A nanobody against the cysteine protease Prp

A cysteine sits on a helix of Prp, a ribosomal processing protease from a Bacillota bacterium, and the nanobody studied here was modelled against the surface around it. Every structure and binding outcome below was computed, and none was measured.

Target: MIEIKVKRDNKGNPVNIEIQGHALFAPHGNDIVCAAVSVLTQTIIFALEDLVGLKLPVKMEEGYLLIAPPAKMGKEQEEKCHLLLETMLLGLEETAKAYPRYILFKD

Starting nanobody: QVQLQESGGGLVQAGGSLRLSCAASGSISILFTATWYRQAPGKQREWVATMLLIFFKQYASSVEGRFTLSRDNAKNTVYLQMNSLKPEDTAVYYCNLSRLRDDYWGQGTQVTVSS

The two are predicted to dock like this:
């Protein structure tokens, strides 16, 4: 199971997104749930770094990913960062609806 | 500009183990797709294994169960642990790191497995 925890500030913006575990949908190379989570997270992280110009504090280990926005951003970068992180979460939420035995959003 | 350095190759007896390293330097972070390829003399380069971020790993059928991908984020390094090596694993091994439309390649490291 992949577990996703989202911490938000008082404005509702994501300030910590923690993703951990493995879906265990299929053996390595055939786990489409792990592939979907990986593509969604990788695409958004690349967009933040390469298209928005942000250096994200990302902690990444086997079966563990922590994404947080940088503490200081320009106003335009901040708006784009929140949009992209919400887009990532939207994709992860829709994937969880499709694979409810394999992805869980936690408080 | 990203620079890649493969290391960990060498001569090993059949049934032995080696760990290949691919260290990235420059402005690129650990946020990339990592792929290992190999090329034996007189053969075309073949895909060995791919790691998409941290949740998805895929291996060629010829190495599955023997080779393992991992990464050390603090060192900005990807590893290929090669166990139960066979003479047919003899090749130059190349690391590829990709981001969006950019591809980065190392110079390769020689692996020789004697029978």
């Amino acid at each position: 199971m992949i577990e996703i925890k989202v911490k938000r500030d008082n404005k509702g913006n994501p300030v910590n997104i923690e993703i951990q575990g493995h879906a265990l949908f299929a053996p390595h190379g055939n786990d489409i749930v792990c592939a979907a989570v990986s593509v969604l997270t990788q695409t958004i992280i690349f967009a933040l770094e390469d298209l928005v110009g942000l250096k994200l504090p990302v902690k990444m280990e086997e079966g563990y990913l922590l994404i947080a926005p940088p503490a200081k951003m320009g106003k335009e970068q901040e708006e784009k960062c929140h949009l992209l992180l919400e887009t990532m979460l939207l994709g992860l939420e829709e994937t969880a609806k499709a694979y409810p035995r394999y992805i869980l959003f936690k408080d | 500009q990203v620079q890649l350095q493969e290391s960990g190759g060498g001569l090993v007896q059949a049934g032995g183990s080696l760990r290949l390293s691919c260290a990235a330097s420059g402005s690129i972070s650990i946020l990339f797709t990592a792929t290992w390829y190999r090329q034996a003399p007189g053969k075309q380069r073949e895909w060995v294994a791919t790691m998409l971020l941290i949740f998805f790993k895929q291996y060629a059928s010829s190495v599955e169960g023997r080779f393992t991908l991992s990464r050390d984020n603090a060192k900005n390094t990807v590893y290929l642990q090669m166990n139960s090596l066979k003479p047919e694993d003899t090749a130059v091994y190349y690391c590829n790191l990709s981001r969006l439309r950019d591809d980065y390649w190392g110079q390769g490291t020689q692996v020789t497995v004697s029978s």

Numbering runs sequentially along each chain, without an antibody scheme. The cysteine, target C34, lay beside the binder's CDR2 loop. Farther along the helix, the target's Q42, F46, E49 and D50 met CDR1 and CDR3, while a neighbouring strand supplied M60. Every change was made to the binder's current lead, initially the starting nanobody.

The first round combined I30V and F32Y in CDR1, where I30 rested on target M60 and F32 grazed target F46. Predicted binding was essentially unchanged, and the lead stayed. V30 only brushed M60 and Y32 had no lasting partner, suggesting that neither original contact mattered much.

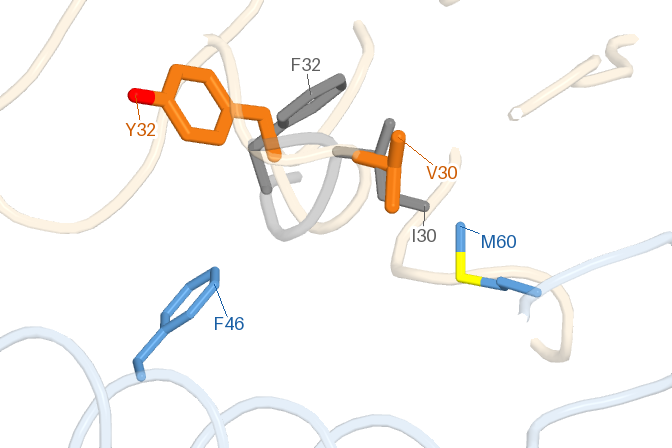
I30V and F32Y near target F46 and M60, with old side chains gray, new ones orange and target residues blue. These views use one predicted model apiece and draw its polar contacts as dashes; the text follows the consensus of the predictions, so the two can differ.

S27D altered a CDR1 serine with no persistent target contact. It left predicted binding about unchanged and was dropped. The aspartate found no partner either.

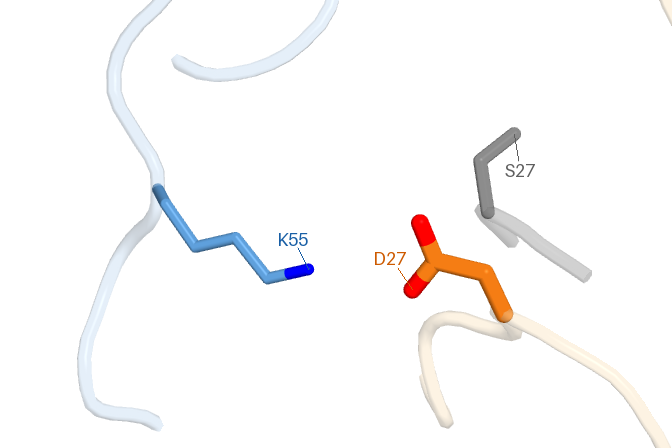
S27D with target K55.

R99P replaced a CDR3 arginine that lay against target F46 and formed salt bridges with E49 and D50. Predicted binding was reduced. The complex could not be modelled reliably, though proline may have constrained the loop unfavorably.

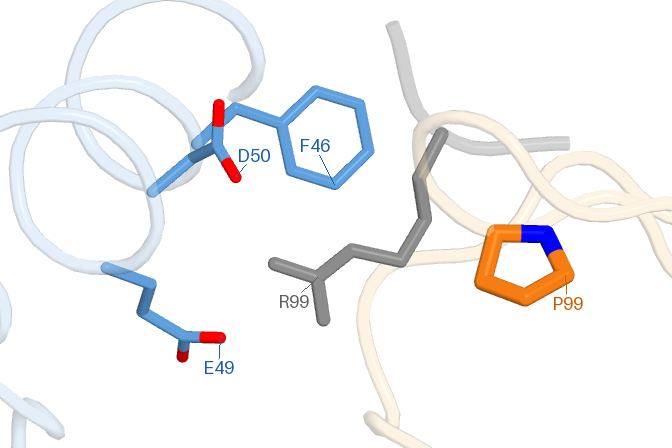
R99P with target F46, E49 and D50.

R99Q exchanged the same arginine for a neutral, polar side chain. This variant was expected to be a weaker binder. Again no dependable placement emerged to explain why, and R99 stayed.

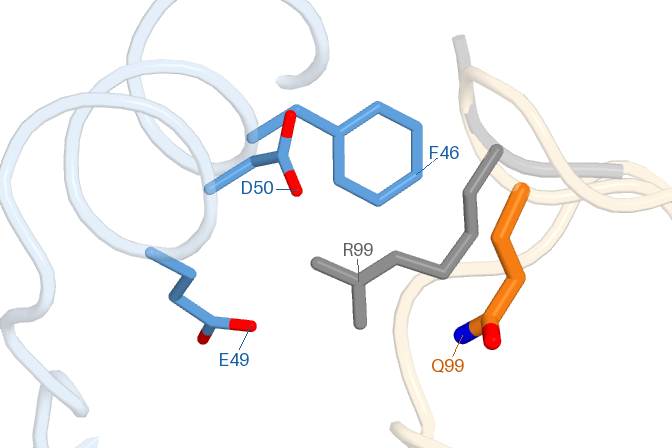
R99Q with target F46, E49 and D50.

The next round made L52M, I54V and Q58K in CDR2, and L100S in CDR3. On the target, L52 touched S38 and Q42, I54 touched M60, E61 and G63 through L65, Q58 touched G29, and L100 touched F46 and D50. Predicted binding improved, making this the current lead. M52 lay against target S38 and V39, with a backbone hydrogen bond to S38. V54 formed a backbone-to-backbone bond with target G63, K58 kept the G29 contact, and S100 only skimmed leucine's partners. The new hydrogen bonds may have helped, but no single change could be credited.

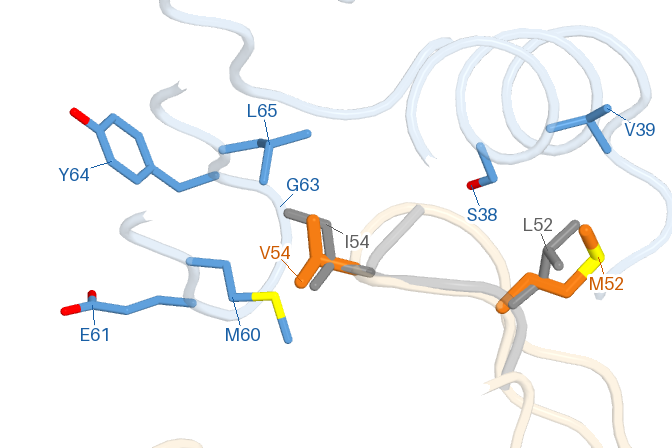
I54V and L52M with target S38, V39, M60 and G63.

L31P changed a CDR1 leucine then resting on target I45 and M60. Predicted binding was about unchanged, so the lead stood. Proline reached both residues too, suggesting that leucine's length was unnecessary.

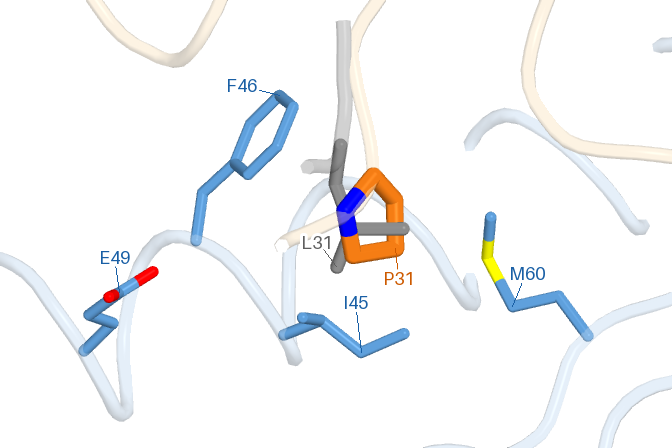
L31P with target I45, F46, E49 and M60.

I30S and L31G replaced that leucine and the neighbouring isoleucine, which touched target M60. The pair was expected to give a stronger binder and became the current lead. S30 still met M60, and the G31 backbone hydrogen-bonded to target Q42. Binder L53 gained target I45, while binder F55 and F56 gained backbone hydrogen bonds to target S38. Less bulk in CDR1 may have let both loops settle better.

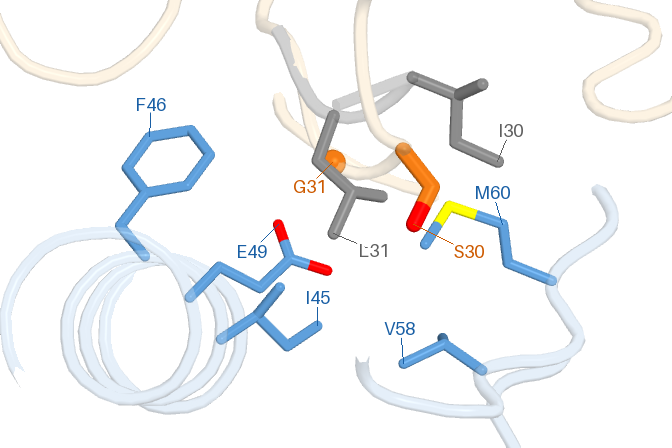
L31G and I30S with target I45, F46, V58 and M60.

V54K put lysine in place of the valine that contacted target M60 and E61 and bonded to the G63 backbone. Predicted binding was sharply reduced. K54 touched M60, E61 and E62, but made no salt bridge and lost the G63 bond. Despite the nearby acids, this position seemed to suit a compact nonpolar residue.

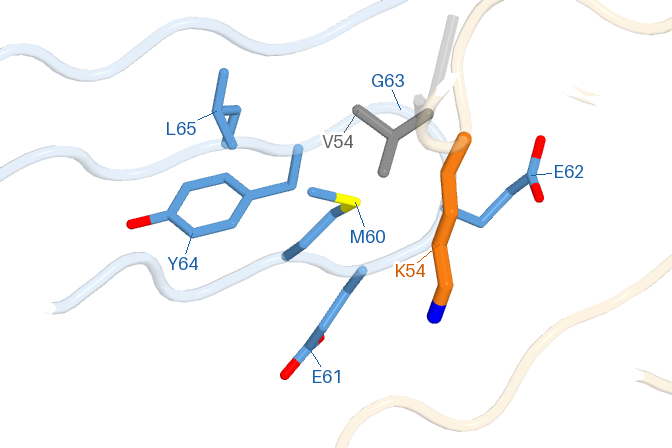
V54K with target M60, E61, E62 and G63.

F55M changed a CDR2 phenylalanine nestled among target I19, V37, S38, G63 and L65. The result was expected to be a weaker binder. Methionine reached target I2, C34 and V37, but the backbone bonds from binder positions 52, 55 and 56 to S38 disappeared. A flexible chain probably filled this largely nonpolar pocket less well than a flat ring.

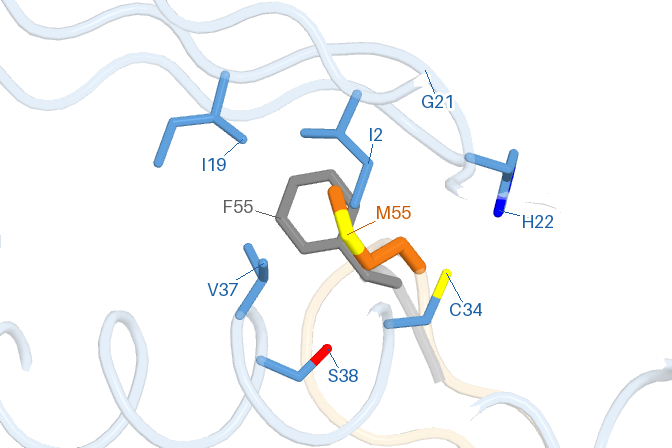
F55M with target I2, I19, C34, V37 and S38.

F55Y added a hydroxyl to the ring in that pocket. Predicted binding was greatly reduced. Tyrosine hydrogen-bonded to the target's I19 backbone, yet lost S38 and L65, and binder G31 lost its bond to target Q42. Accommodating the hydroxyl may have displaced the nanobody, costing more than the new bond returned.

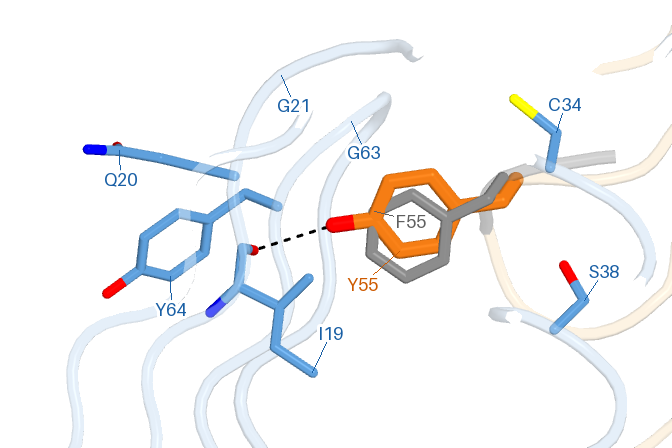
F55Y with target I19, C34, S38 and G63.

F55T and R99K together altered the pocket phenylalanine and the arginine paired with target E49 and D50. This was expected to be a much weaker binder. No trustworthy arrangement was obtained. Losing the ring was a plausible cause given the earlier rounds, but lysine's share remained unknown.

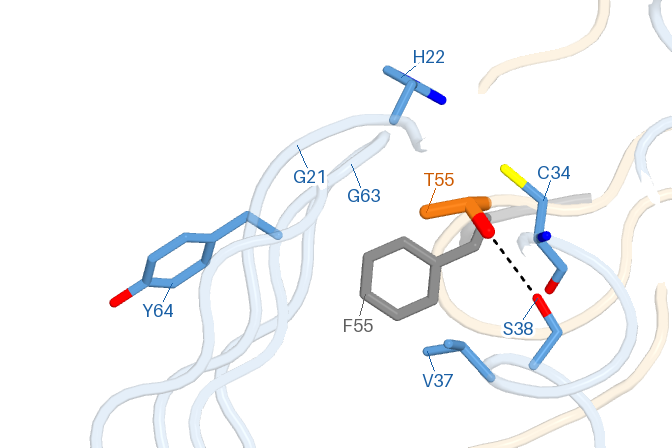
F55T with target C34, V37, S38 and G63.

F56W enlarged a CDR2 residue that touched target G29 and A35 and made a backbone bond to S38. Predicted binding was practically unchanged, and F56 stayed. Tryptophan kept those contacts and added target C34, while binder F55 lost its S38 bond. There was apparently room for a larger ring, but no net benefit.

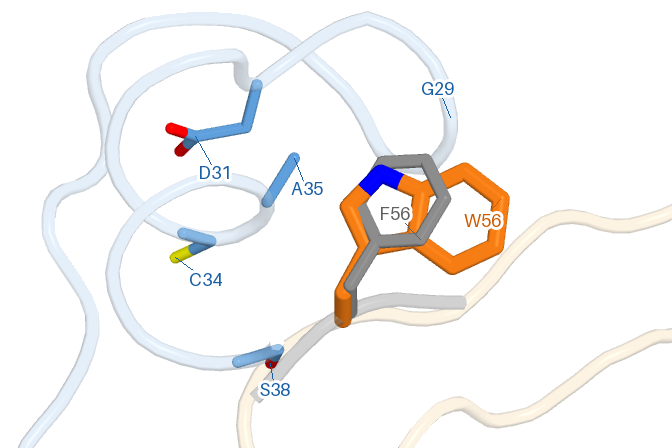
F56W with target G29, C34, A35 and S38.

S29W, S30T, K57I and K58G came together. Binder S29 had hydrogen-bonded to target E49, and S30 had touched M60. Both lysines met target G29, with K57 also forming a salt bridge to E62. Predicted binding was reduced. W29 had no stable contact, T30 shifted to target E49 and V58, I57 kept only the backbone bond to G29, and G58 scarcely reached that glycine. The lost hydrogen bond and salt bridge could both have contributed.

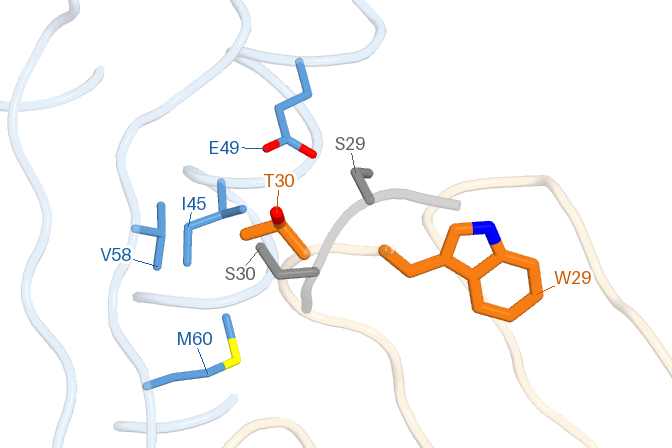
S30T and S29W with target I45, E49, V58 and M60.

F32D and L53V replaced a phenylalanine lightly touching target Q42 and F46, and a leucine spanning target T41, Q42, I45 and M60. The variant was expected to be a weaker binder. D32 remained peripheral, while V53 gained target S38 but lost T41 and I45. Valine's shorter reach or the added charge may have been responsible.

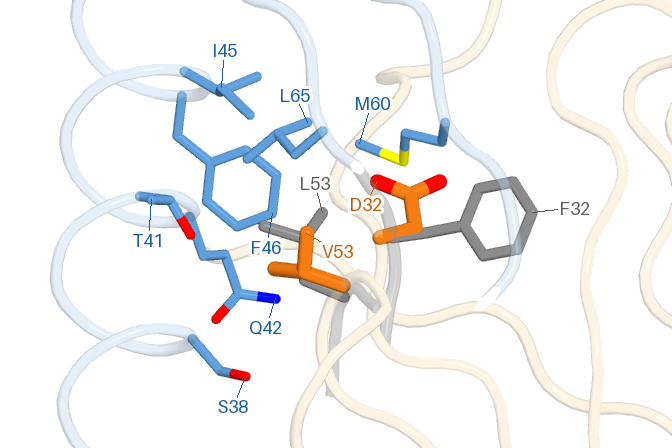
L53V and F32D with target S38, T41, Q42, I45, F46 and M60.

F32Y was then paired with S100L. Binder F32 grazed target Q42 and F46, and S100 by now hydrogen-bonded to target D50. Predicted binding was reduced. Y32 just brushed Q42, and L100 lay against F46 and D50 without the bond. Since F32Y had been tolerated in another combination, losing the serine hydroxyl was the likelier cause, though it was not isolated.

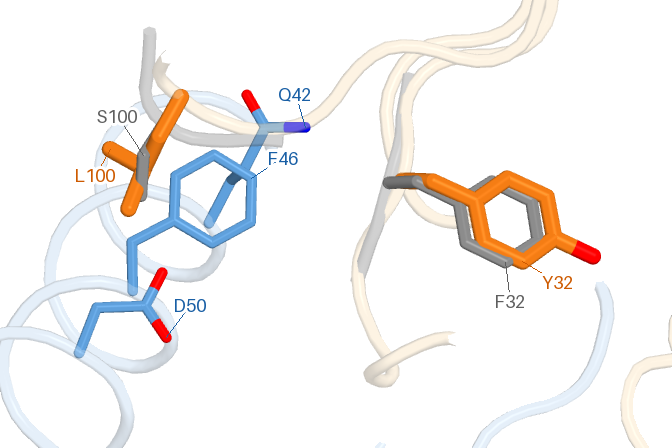
S100L and F32Y with target Q42, F46 and D50.

V54P and F56P changed two CDR2 residues that made backbone bonds, to target G63 and S38 respectively. Predicted binding was severely reduced, and the modelled complex was too uncertain to interpret. Proline lacks a backbone NH and restricts loop shape, so two of them may have disrupted this bonding.

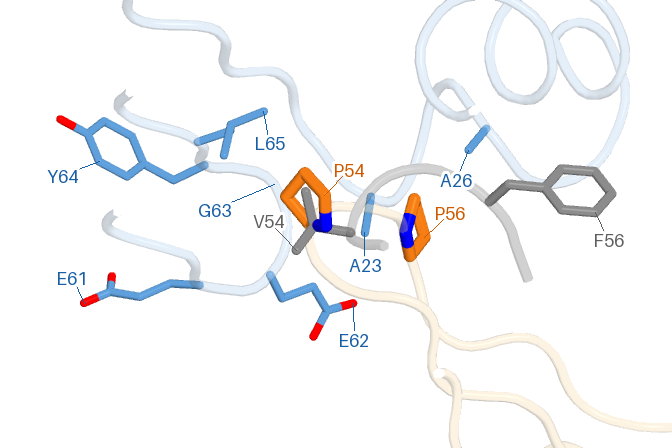
V54P and F56P with target E61, E62, G63 and Y64.

R99A shortened the arginine that touched target F46 and paired with E49 and D50. Predicted binding improved, and this became the current lead. Alanine kept F46 without either salt bridge, and binder S29 and S100 joined it against that ring, although binder F55 and F56 lost their bonds to target S38. A small residue perhaps let the loops close around F46. Proline and glutamine, tried on an earlier lead, may have been too rigid and too large for this.

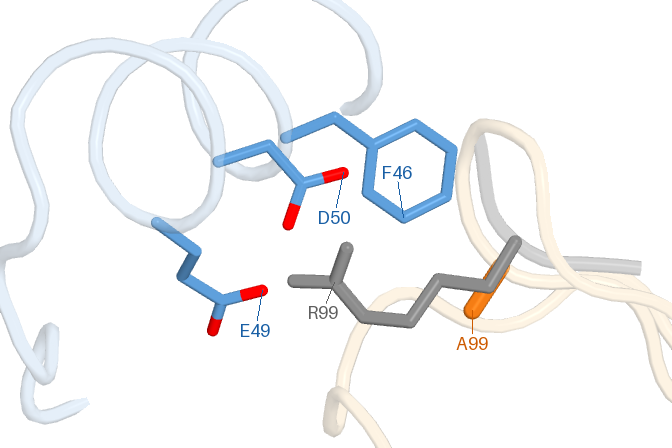
R99A with target F46, E49 and D50.

That design was the best overall, carrying I30S, L31G, L52M, I54V, Q58K, R99A and L100S. It was expected to be a much stronger binder than the start, with moderate confidence in its modelled interface.

Final nanobody: QVQLQESGGGLVQAGGSLRLSCAASGSISSGFTATWYRQAPGKQREWVATMMLVFFKKYASSVEGRFTLSRDNAKNTVYLQMNSLKPEDTAVYYCNLSASRDDYWGQGTQVTVSS

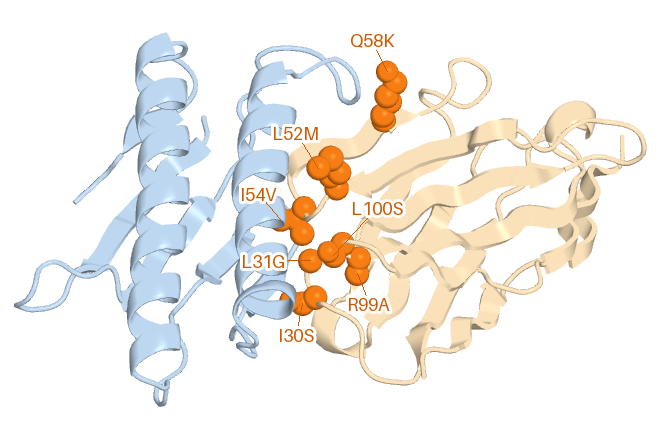
The final complex, with the target pale blue, the binder pale orange and side chains that differ from the start as orange spheres.

For this target, the predictions favored an interface carried by CDR2. Phenylalanine at binder position 55 suited the pocket of target I19, C34, V37 and L65, with a compact nonpolar residue at 54 against M60 and either phenylalanine or tryptophan at 56. Evidence from combined changes also favored M52, L53 and a K57 paired with target E62. Around target Q42 and F46, small binder residues at 30, 31 and 99 were preferred, with serines at 29 and 100 bonding to the target's E49 and D50. The predictions argued against lysine at 54, methionine or tyrosine at 55, paired prolines in CDR2, and proline or glutamine at 99.